The starting design was a 65-residue minibinder that laid a four-stranded sheet against the strands and adjoining loops of its target, an inclusion body protein from Flavobacterium. All structures and binding outcomes here were computed predictions, not measurements.

Target sequence: MAKPVVITLTVQANTLFNLVNPTPVQIGACCSISDDNGGSGSPIENFTSTVFIDKNVKWKGETPDRGFSIAIDSIAYESNGTDVNFFDVSIIPGSGGRSGNANANVKKDDSLKGKLNEYILNFKVYDSGNNFKSFPIDPKLAINP

Starting binder: MRFLLRRRNYLLEALYMRSSRGRDIYYISVWRNVGGRYRLLVFLFRDREAYEEAKEFYRRFIESL

At one end of the interface, binder Leu4 and Leu11 rested on target Phe132, beside a salt bridge from binder Glu13 to target Lys124. At the other, binder Arg21 and Arg23 reached into an acidic patch formed by target Glu78, Glu118 and Asp138. The binder's fourth strand covered target Ile91, Pro93 and Gly94. Each mutation was made in the best binder so far, the reference, and judged against it.

## Ser29→Thr

Ser29, in the binder's third strand, had no lasting contact with the target. With threonine there, predicted affinity rose, and the mutant became the reference. Thr29 hydrogen-bonded to target Lys124, while binder Glu13, Leu15 and Met17 gained packing against target Phe132, Ser134 and Phe135, respectively. Being β-branched, threonine suits a strand and may have steadied the sheet while presenting its hydroxyl.

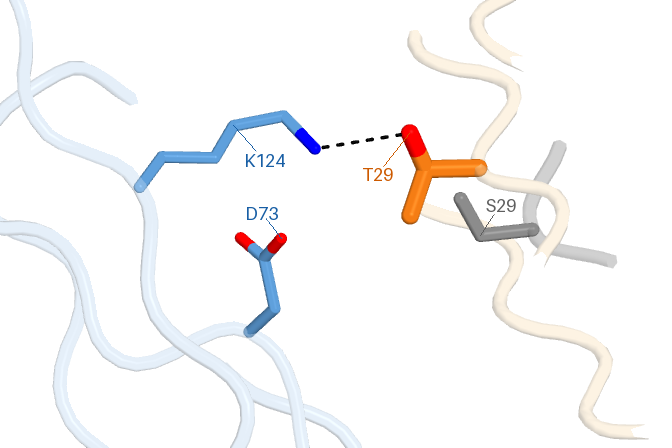
Ser29→Thr near target Asp73 and Lys124, with the old side chain gray, the new one orange and target residues blue. These views use one predicted model apiece and draw its polar contacts as dashes; only those that persist from model to model count as bonds in the text.

## Arg21→Ser

From a binder loop, Arg21 formed a salt bridge with target Glu118 and hydrogen-bonded to the target backbone at Glu45 and Asp138. Serine weakened predicted affinity. Ser21 and its neighbour Ser20 made hydrogen bonds to target Asp138, but the links to Glu45 and Glu118 were gone. Serine was probably too short to span this acidic patch, and it brought no complementary charge.

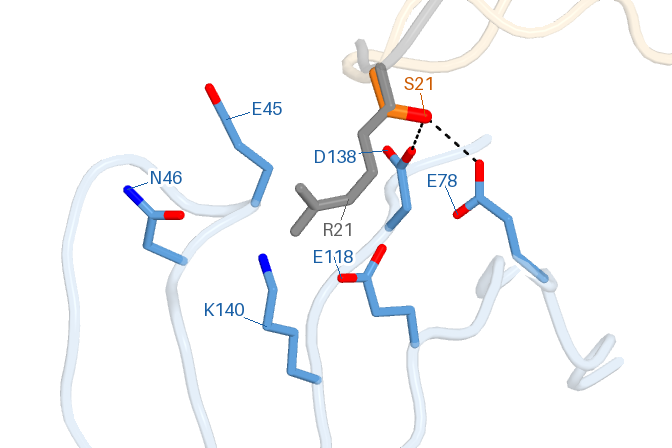
Arg21→Ser among target Glu45, Glu118 and Asp138.

## Arg2→Phe

Arg2, near the binder's amino terminus, hydrogen-bonded to the backbone of target Phe132. In the phenylalanine mutant, modelled affinity decreased relative to the reference. Phe2 found no stable partner, the binder shifted, and the packing that had arrived with Thr29 was lost, despite new contacts elsewhere. The arginine's hydrogen bond, which a phenyl ring cannot supply, may have pinned this end in place.

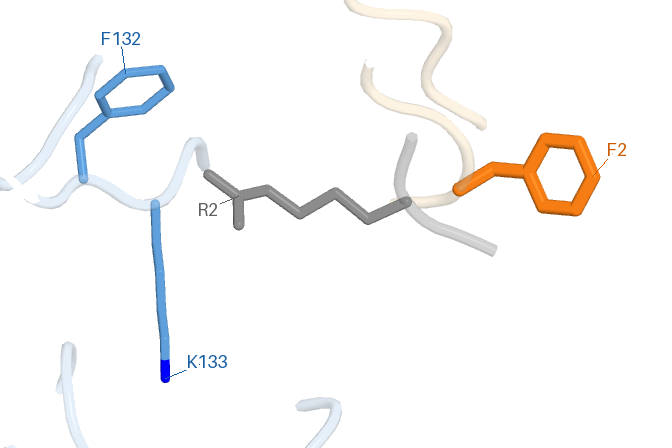
Arg2→Phe beside target Phe132 and Lys133.

## Arg21→Glu

This mutation reversed the charge of the binder arginine lying against target Glu45, Glu118 and Asp138, close to target Lys140. It was predicted to be a strongly affinity-reducing change. The binder could no longer be placed reliably, so there were no new contacts to read. Repulsion from the surrounding carboxylates likely outweighed any attraction to the lysine.

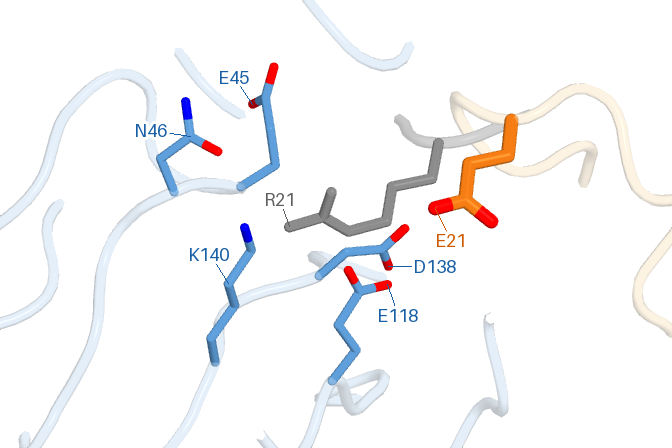
Arg21→Glu overlaid on the reference pose, with target Glu45, Glu118, Asp138 and Lys140.

## Glu13→Leu

Glu13, in the binder's second strand, paired with target Lys124, hydrogen-bonded to target Ser134 and leaned on target Phe132. With leucine, the computed hold on the target was far looser, and no convincing binding mode emerged. Leucine offered a hydrophobic surface but could satisfy neither the lysine nor the serine, suggesting that polar contacts mattered most here.

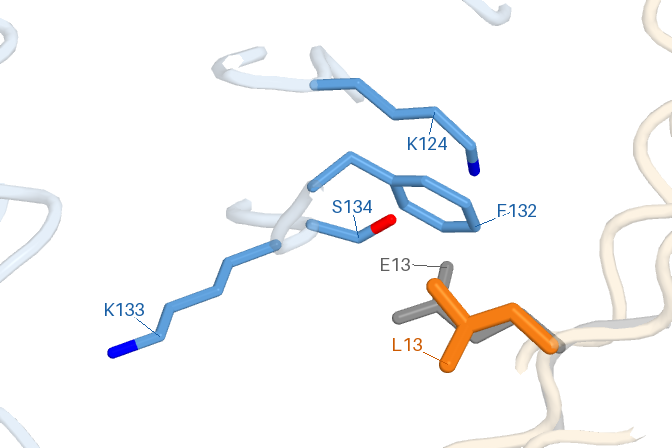
Leucine replacing Glu13, superposed on the reference pose beside target Lys124, Phe132 and Ser134.

## Arg46→Met

Arg46, in the loop after the binder's fourth strand, made a salt bridge to target Glu78. The predicted effect of methionine on binding was unfavorable. Met46 made no persistent contact, and the binder moved, giving up the hydrogen bond from its Arg2 to target Phe132 and rearranging nearby packing. Losing the charge pair may have allowed that drift, although an effect of methionine itself could not be excluded.

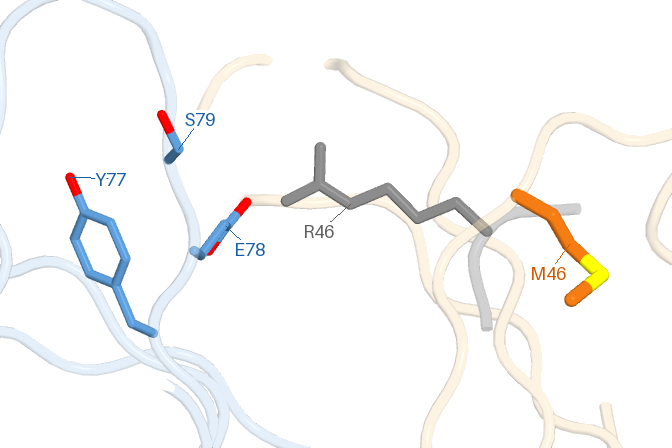
Arg46→Met near target Tyr77, Glu78 and Ser79.

## Glu13→Gln

Glutamine kept the shape of binder Glu13 while neutralizing the group that engaged target Lys124 and Ser134. Predicted affinity fell steeply relative to the reference, leaving no trustworthy pose. An amide can still hydrogen-bond, so this result, together with the leucine mutant, pointed to the negative charge opposite Lys124 as the likely requirement.

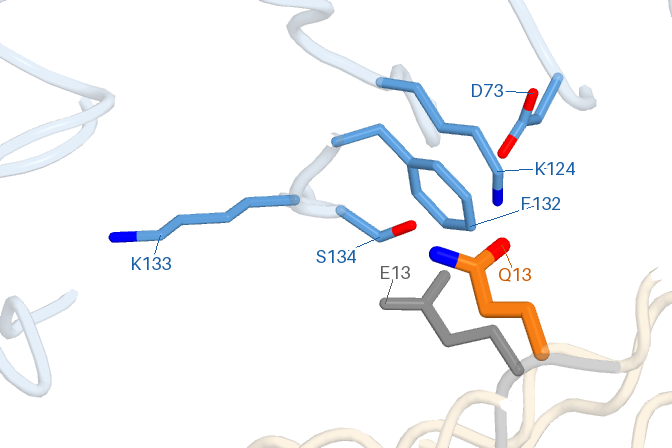
Arrangement of Glu13→Gln on the reference pose, with target Asp73, Lys124 and Ser134.

## Arg18→Ala

Arg18, in the binder's second strand, only grazed target Pro24 and Pro136. Trimming it to alanine greatly weakened modelled affinity, and the binder's placement became uncertain. Such faint contacts did not explain so large a loss. Perhaps the larger side chain supported the strand leading into the binder's Arg21 loop, since alanine is a poor strand former.

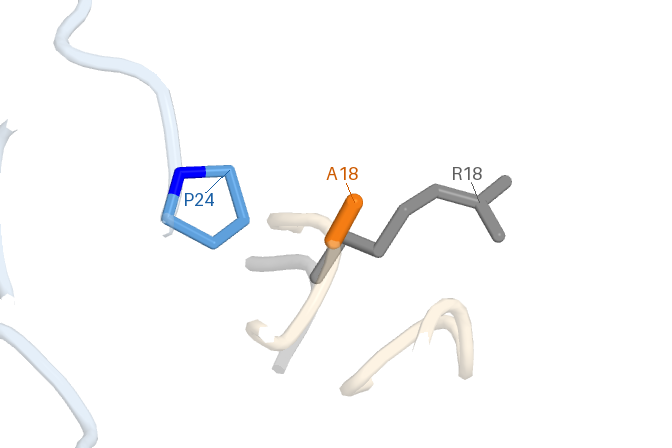
Arg18→Ala beside target Pro24.

## Leu11→Val

Leu11 sat in the binder's second strand, against the ring of target Phe132. With valine, computed affinity increased, and this mutant became the reference, retaining Thr29. Val11 still touched the ring, binder Arg6 joined it there, and binder Ser20 gained a hydrogen bond to target Asp138. The shorter, strand-favoring side chain may have let the sheet settle more snugly.

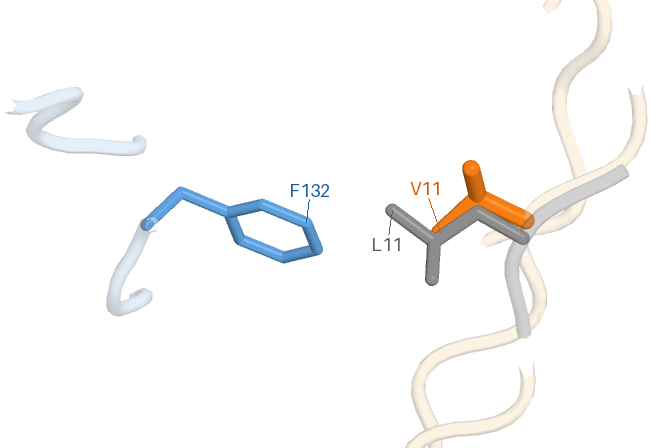
Leu11→Val against target Phe132.

## Arg21→His

In the new reference, binder Arg21 still bridged to target Glu118, bonded to the backbone of target Glu45 and lay against target Asp138. Histidine was predicted to be a sharply affinity-reducing substitution. His21 engaged only Asp138, and binder Ile25 lost touch with target Pro136. Like serine and glutamate, the mostly neutral histidine lacked arginine's combination of reach and positive charge, which this site appeared to need.

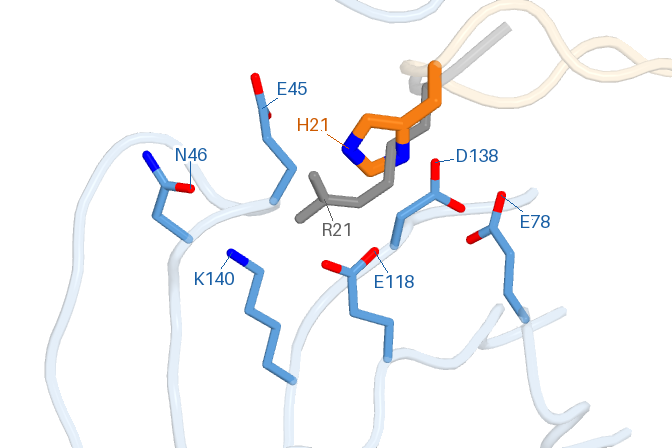
Arg21→His among target Glu45, Glu118 and Asp138.

## Trp31→Glu

Trp31, in the binder's third strand, lay against target Lys124 and Phe132 in the reference. With glutamate, the predicted hold was far tighter, and the mutation was carried forward alongside Thr29 and Val11. Glu31 hydrogen-bonded to the backbone of target Gly97, and binder Val42 gained contact with target Pro93. A glycine-rich loop exposes backbone amides that suit a carboxylate, and removing the bulky indole may also have eased the sheet's approach.

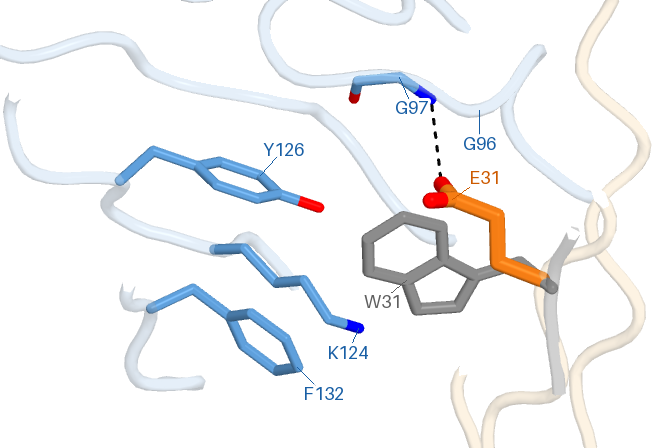
Trp31→Glu with target Gly96, Gly97, Lys124 and Phe132.

## Leu40→His

Leu40, in the binder's fourth strand, covered target Asp73, Gly94 and Gly96. The prediction for histidine was neutral, so the reference kept leucine. His40 preserved the glycine contacts and hydrogen-bonded to target Asp73, as did binder Tyr27. The added bonds may merely have repaid the cost of stripping water from polar groups.

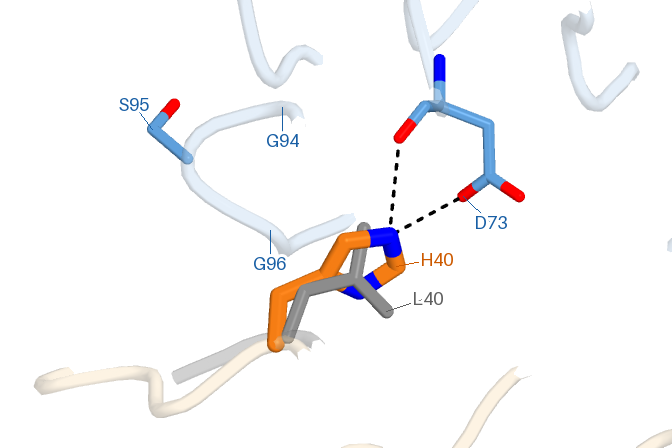
Leu40→His beside target Asp73, Gly94 and Gly96.

## Leu15→Phe

Leu15, in the binder's second strand, rested on target Ser134. For the phenylalanine mutant, modelled affinity fell. The ring kept that contact, but binder Thr29 lost its hydrogen bond to target Lys124, and binder Met17 and Ile25 came away from target Ser134 and Pro136, respectively. The extra bulk probably propped the two sheets apart.

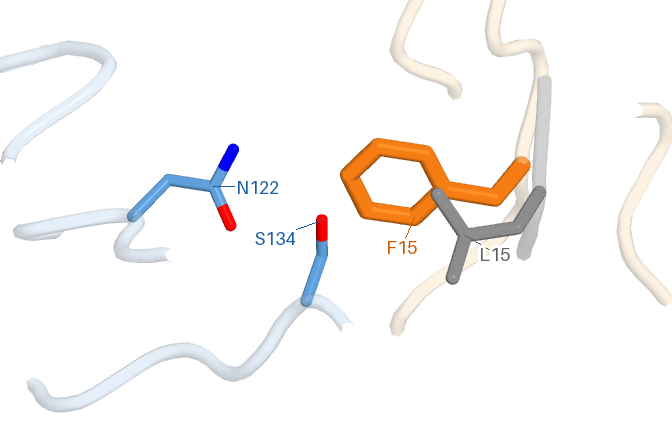
Leu15→Phe near target Asn122 and Ser134.

## Arg46→Ser

By this stage, binder Arg46 merely brushed target Glu78 and Ser79. Serine left predicted affinity about as it was and was not adopted. Ser46 had no regular target partner, while binder Tyr27 gained a hydrogen bond to target Asp73. The contrast with methionine may have reflected the changed reference, which no longer had a salt bridge here to lose.

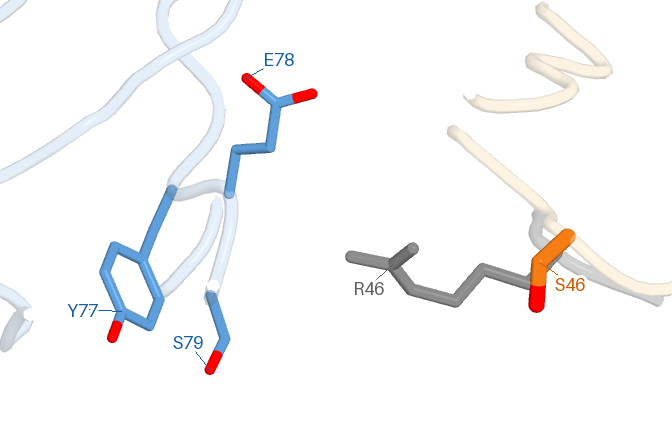
Arg46→Ser near target Tyr77, Glu78 and Ser79.

## Glu31→Lys

Binder Glu31 accepted a hydrogen bond from the backbone of target Gly97. With lysine in its place, computed affinity decreased relative to the reference. Lys31 lay along target Gly96 and bonded to target Tyr126 instead. Like tryptophan, lysine has no side-chain acceptor for a backbone amide, and its charge may also have been unwelcome in the vicinity of target Lys124.

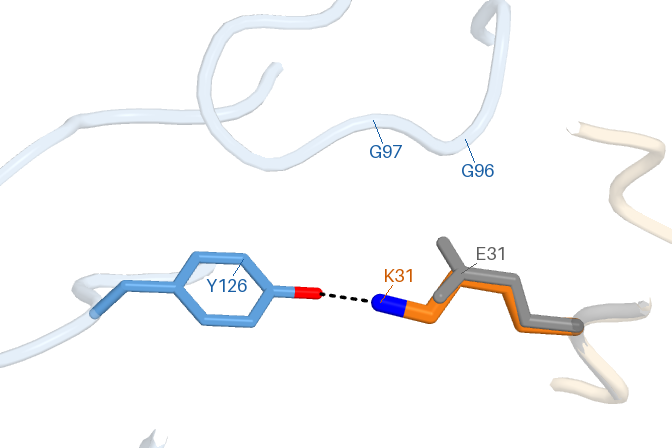
Glu31→Lys with target Gly96, Gly97 and Tyr126.

## Arg18→Tyr

This mutation put an aromatic ring where binder Arg18 skimmed target Pro24 and Pro136. It was an essentially affinity-neutral change in the prediction, and arginine stayed. Tyr18 settled against Pro24. Set beside the alanine result, this suggested that the position needed bulk or strand compatibility more than positive charge.

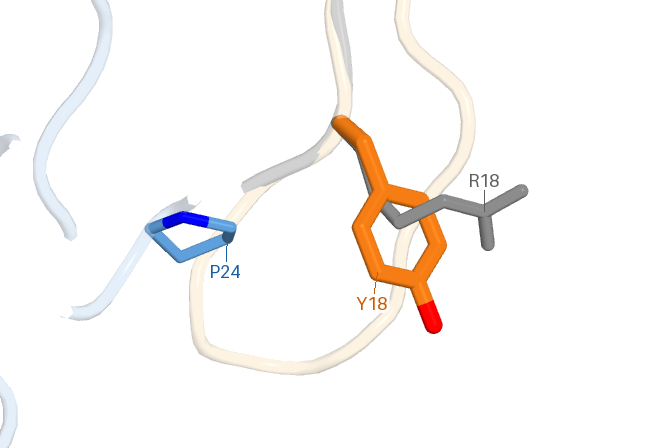
Arg18→Tyr beside target Pro24.

## Ser19→Asn

Ser19, at the end of the binder's second strand, hydrogen-bonded to target Asp138. With asparagine, the modelled hold was neither appreciably tighter nor looser, and the reference stood. Asn19 bonded to target Glu78 as well as Asp138, and packed against the latter. As with binder His40, the extra hydrogen bonding may only have replaced bonds to water.

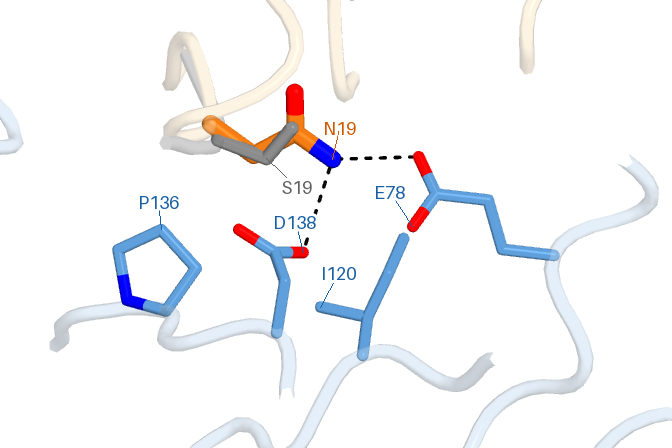
Ser19→Asn with target Glu78, Ile120, Pro136 and Asp138.

## Ser19→Ala

Alanine removed the hydroxyl through which binder Ser19 engaged target Asp138. The predicted effect on binding was neutral, and serine was retained. Ala19 made only glancing contact with target Pro24, Glu78, Pro136 and Asp138, and binder Ile25 slipped off target Pro136. Since neither adding nor removing hydrogen bonds mattered much, this side chain probably contributed little.

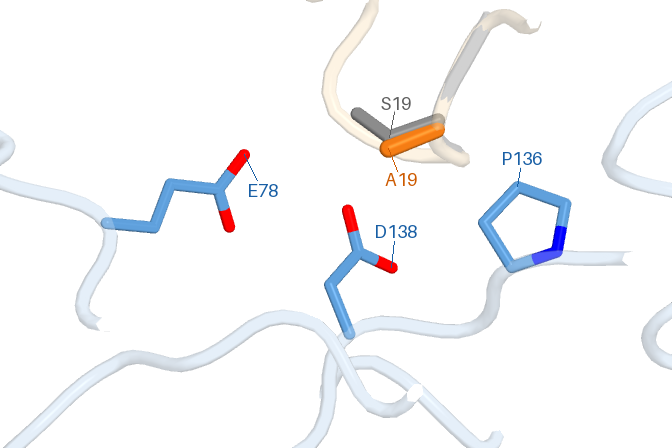
Ser19→Ala with target Glu78, Pro136 and Asp138.

## The final design

The best design combined Ser29→Thr, Leu11→Val and Trp31→Glu. It was predicted to bind far better than the start, with a confidently modelled interface.

Final binder: MRFLLRRRNYVLEALYMRSSRGRDIYYITVERNVGGRYRLLVFLFRDREAYEEAKEFYRRFIESL

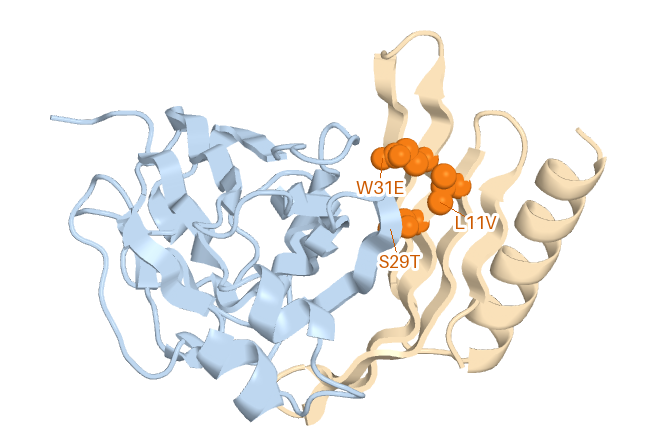
The whole final complex, with the target pale blue, the binder pale orange and the side chains that differ from the start as orange spheres.

## What the target favored

The predictions favored a sheet anchored by complementary charges. Binder position 13 needed a carboxylate opposite target Lys124 and Ser134, and position 21 an arginine reaching target Glu45, Glu118 and Asp138. Around these anchors, the preferred binder residues were a compact valine at 11 against target Phe132, threonine at 29 bonding to target Lys124, and glutamate at 31 meeting the backbone of target Gly97. Binder Arg2 appeared worth keeping for its bond to the target backbone, and position 18 seemed to need a substantial side chain, whether arginine or tyrosine.

The binder changes to avoid, by these predictions, were neutralizing either anchor, reversing the charge at 21 or 31, cutting 18 back to alanine, and placing bulky aromatics at 2, 15 or 31. Positions 19 and 40 tolerated the substitutions tried, whereas 46 accepted serine in one reference but not methionine in an earlier one. Extra hydrogen bonds alone did not ensure higher predicted affinity, and the gains came with side chains that suited the local surface while leaving both anchors intact.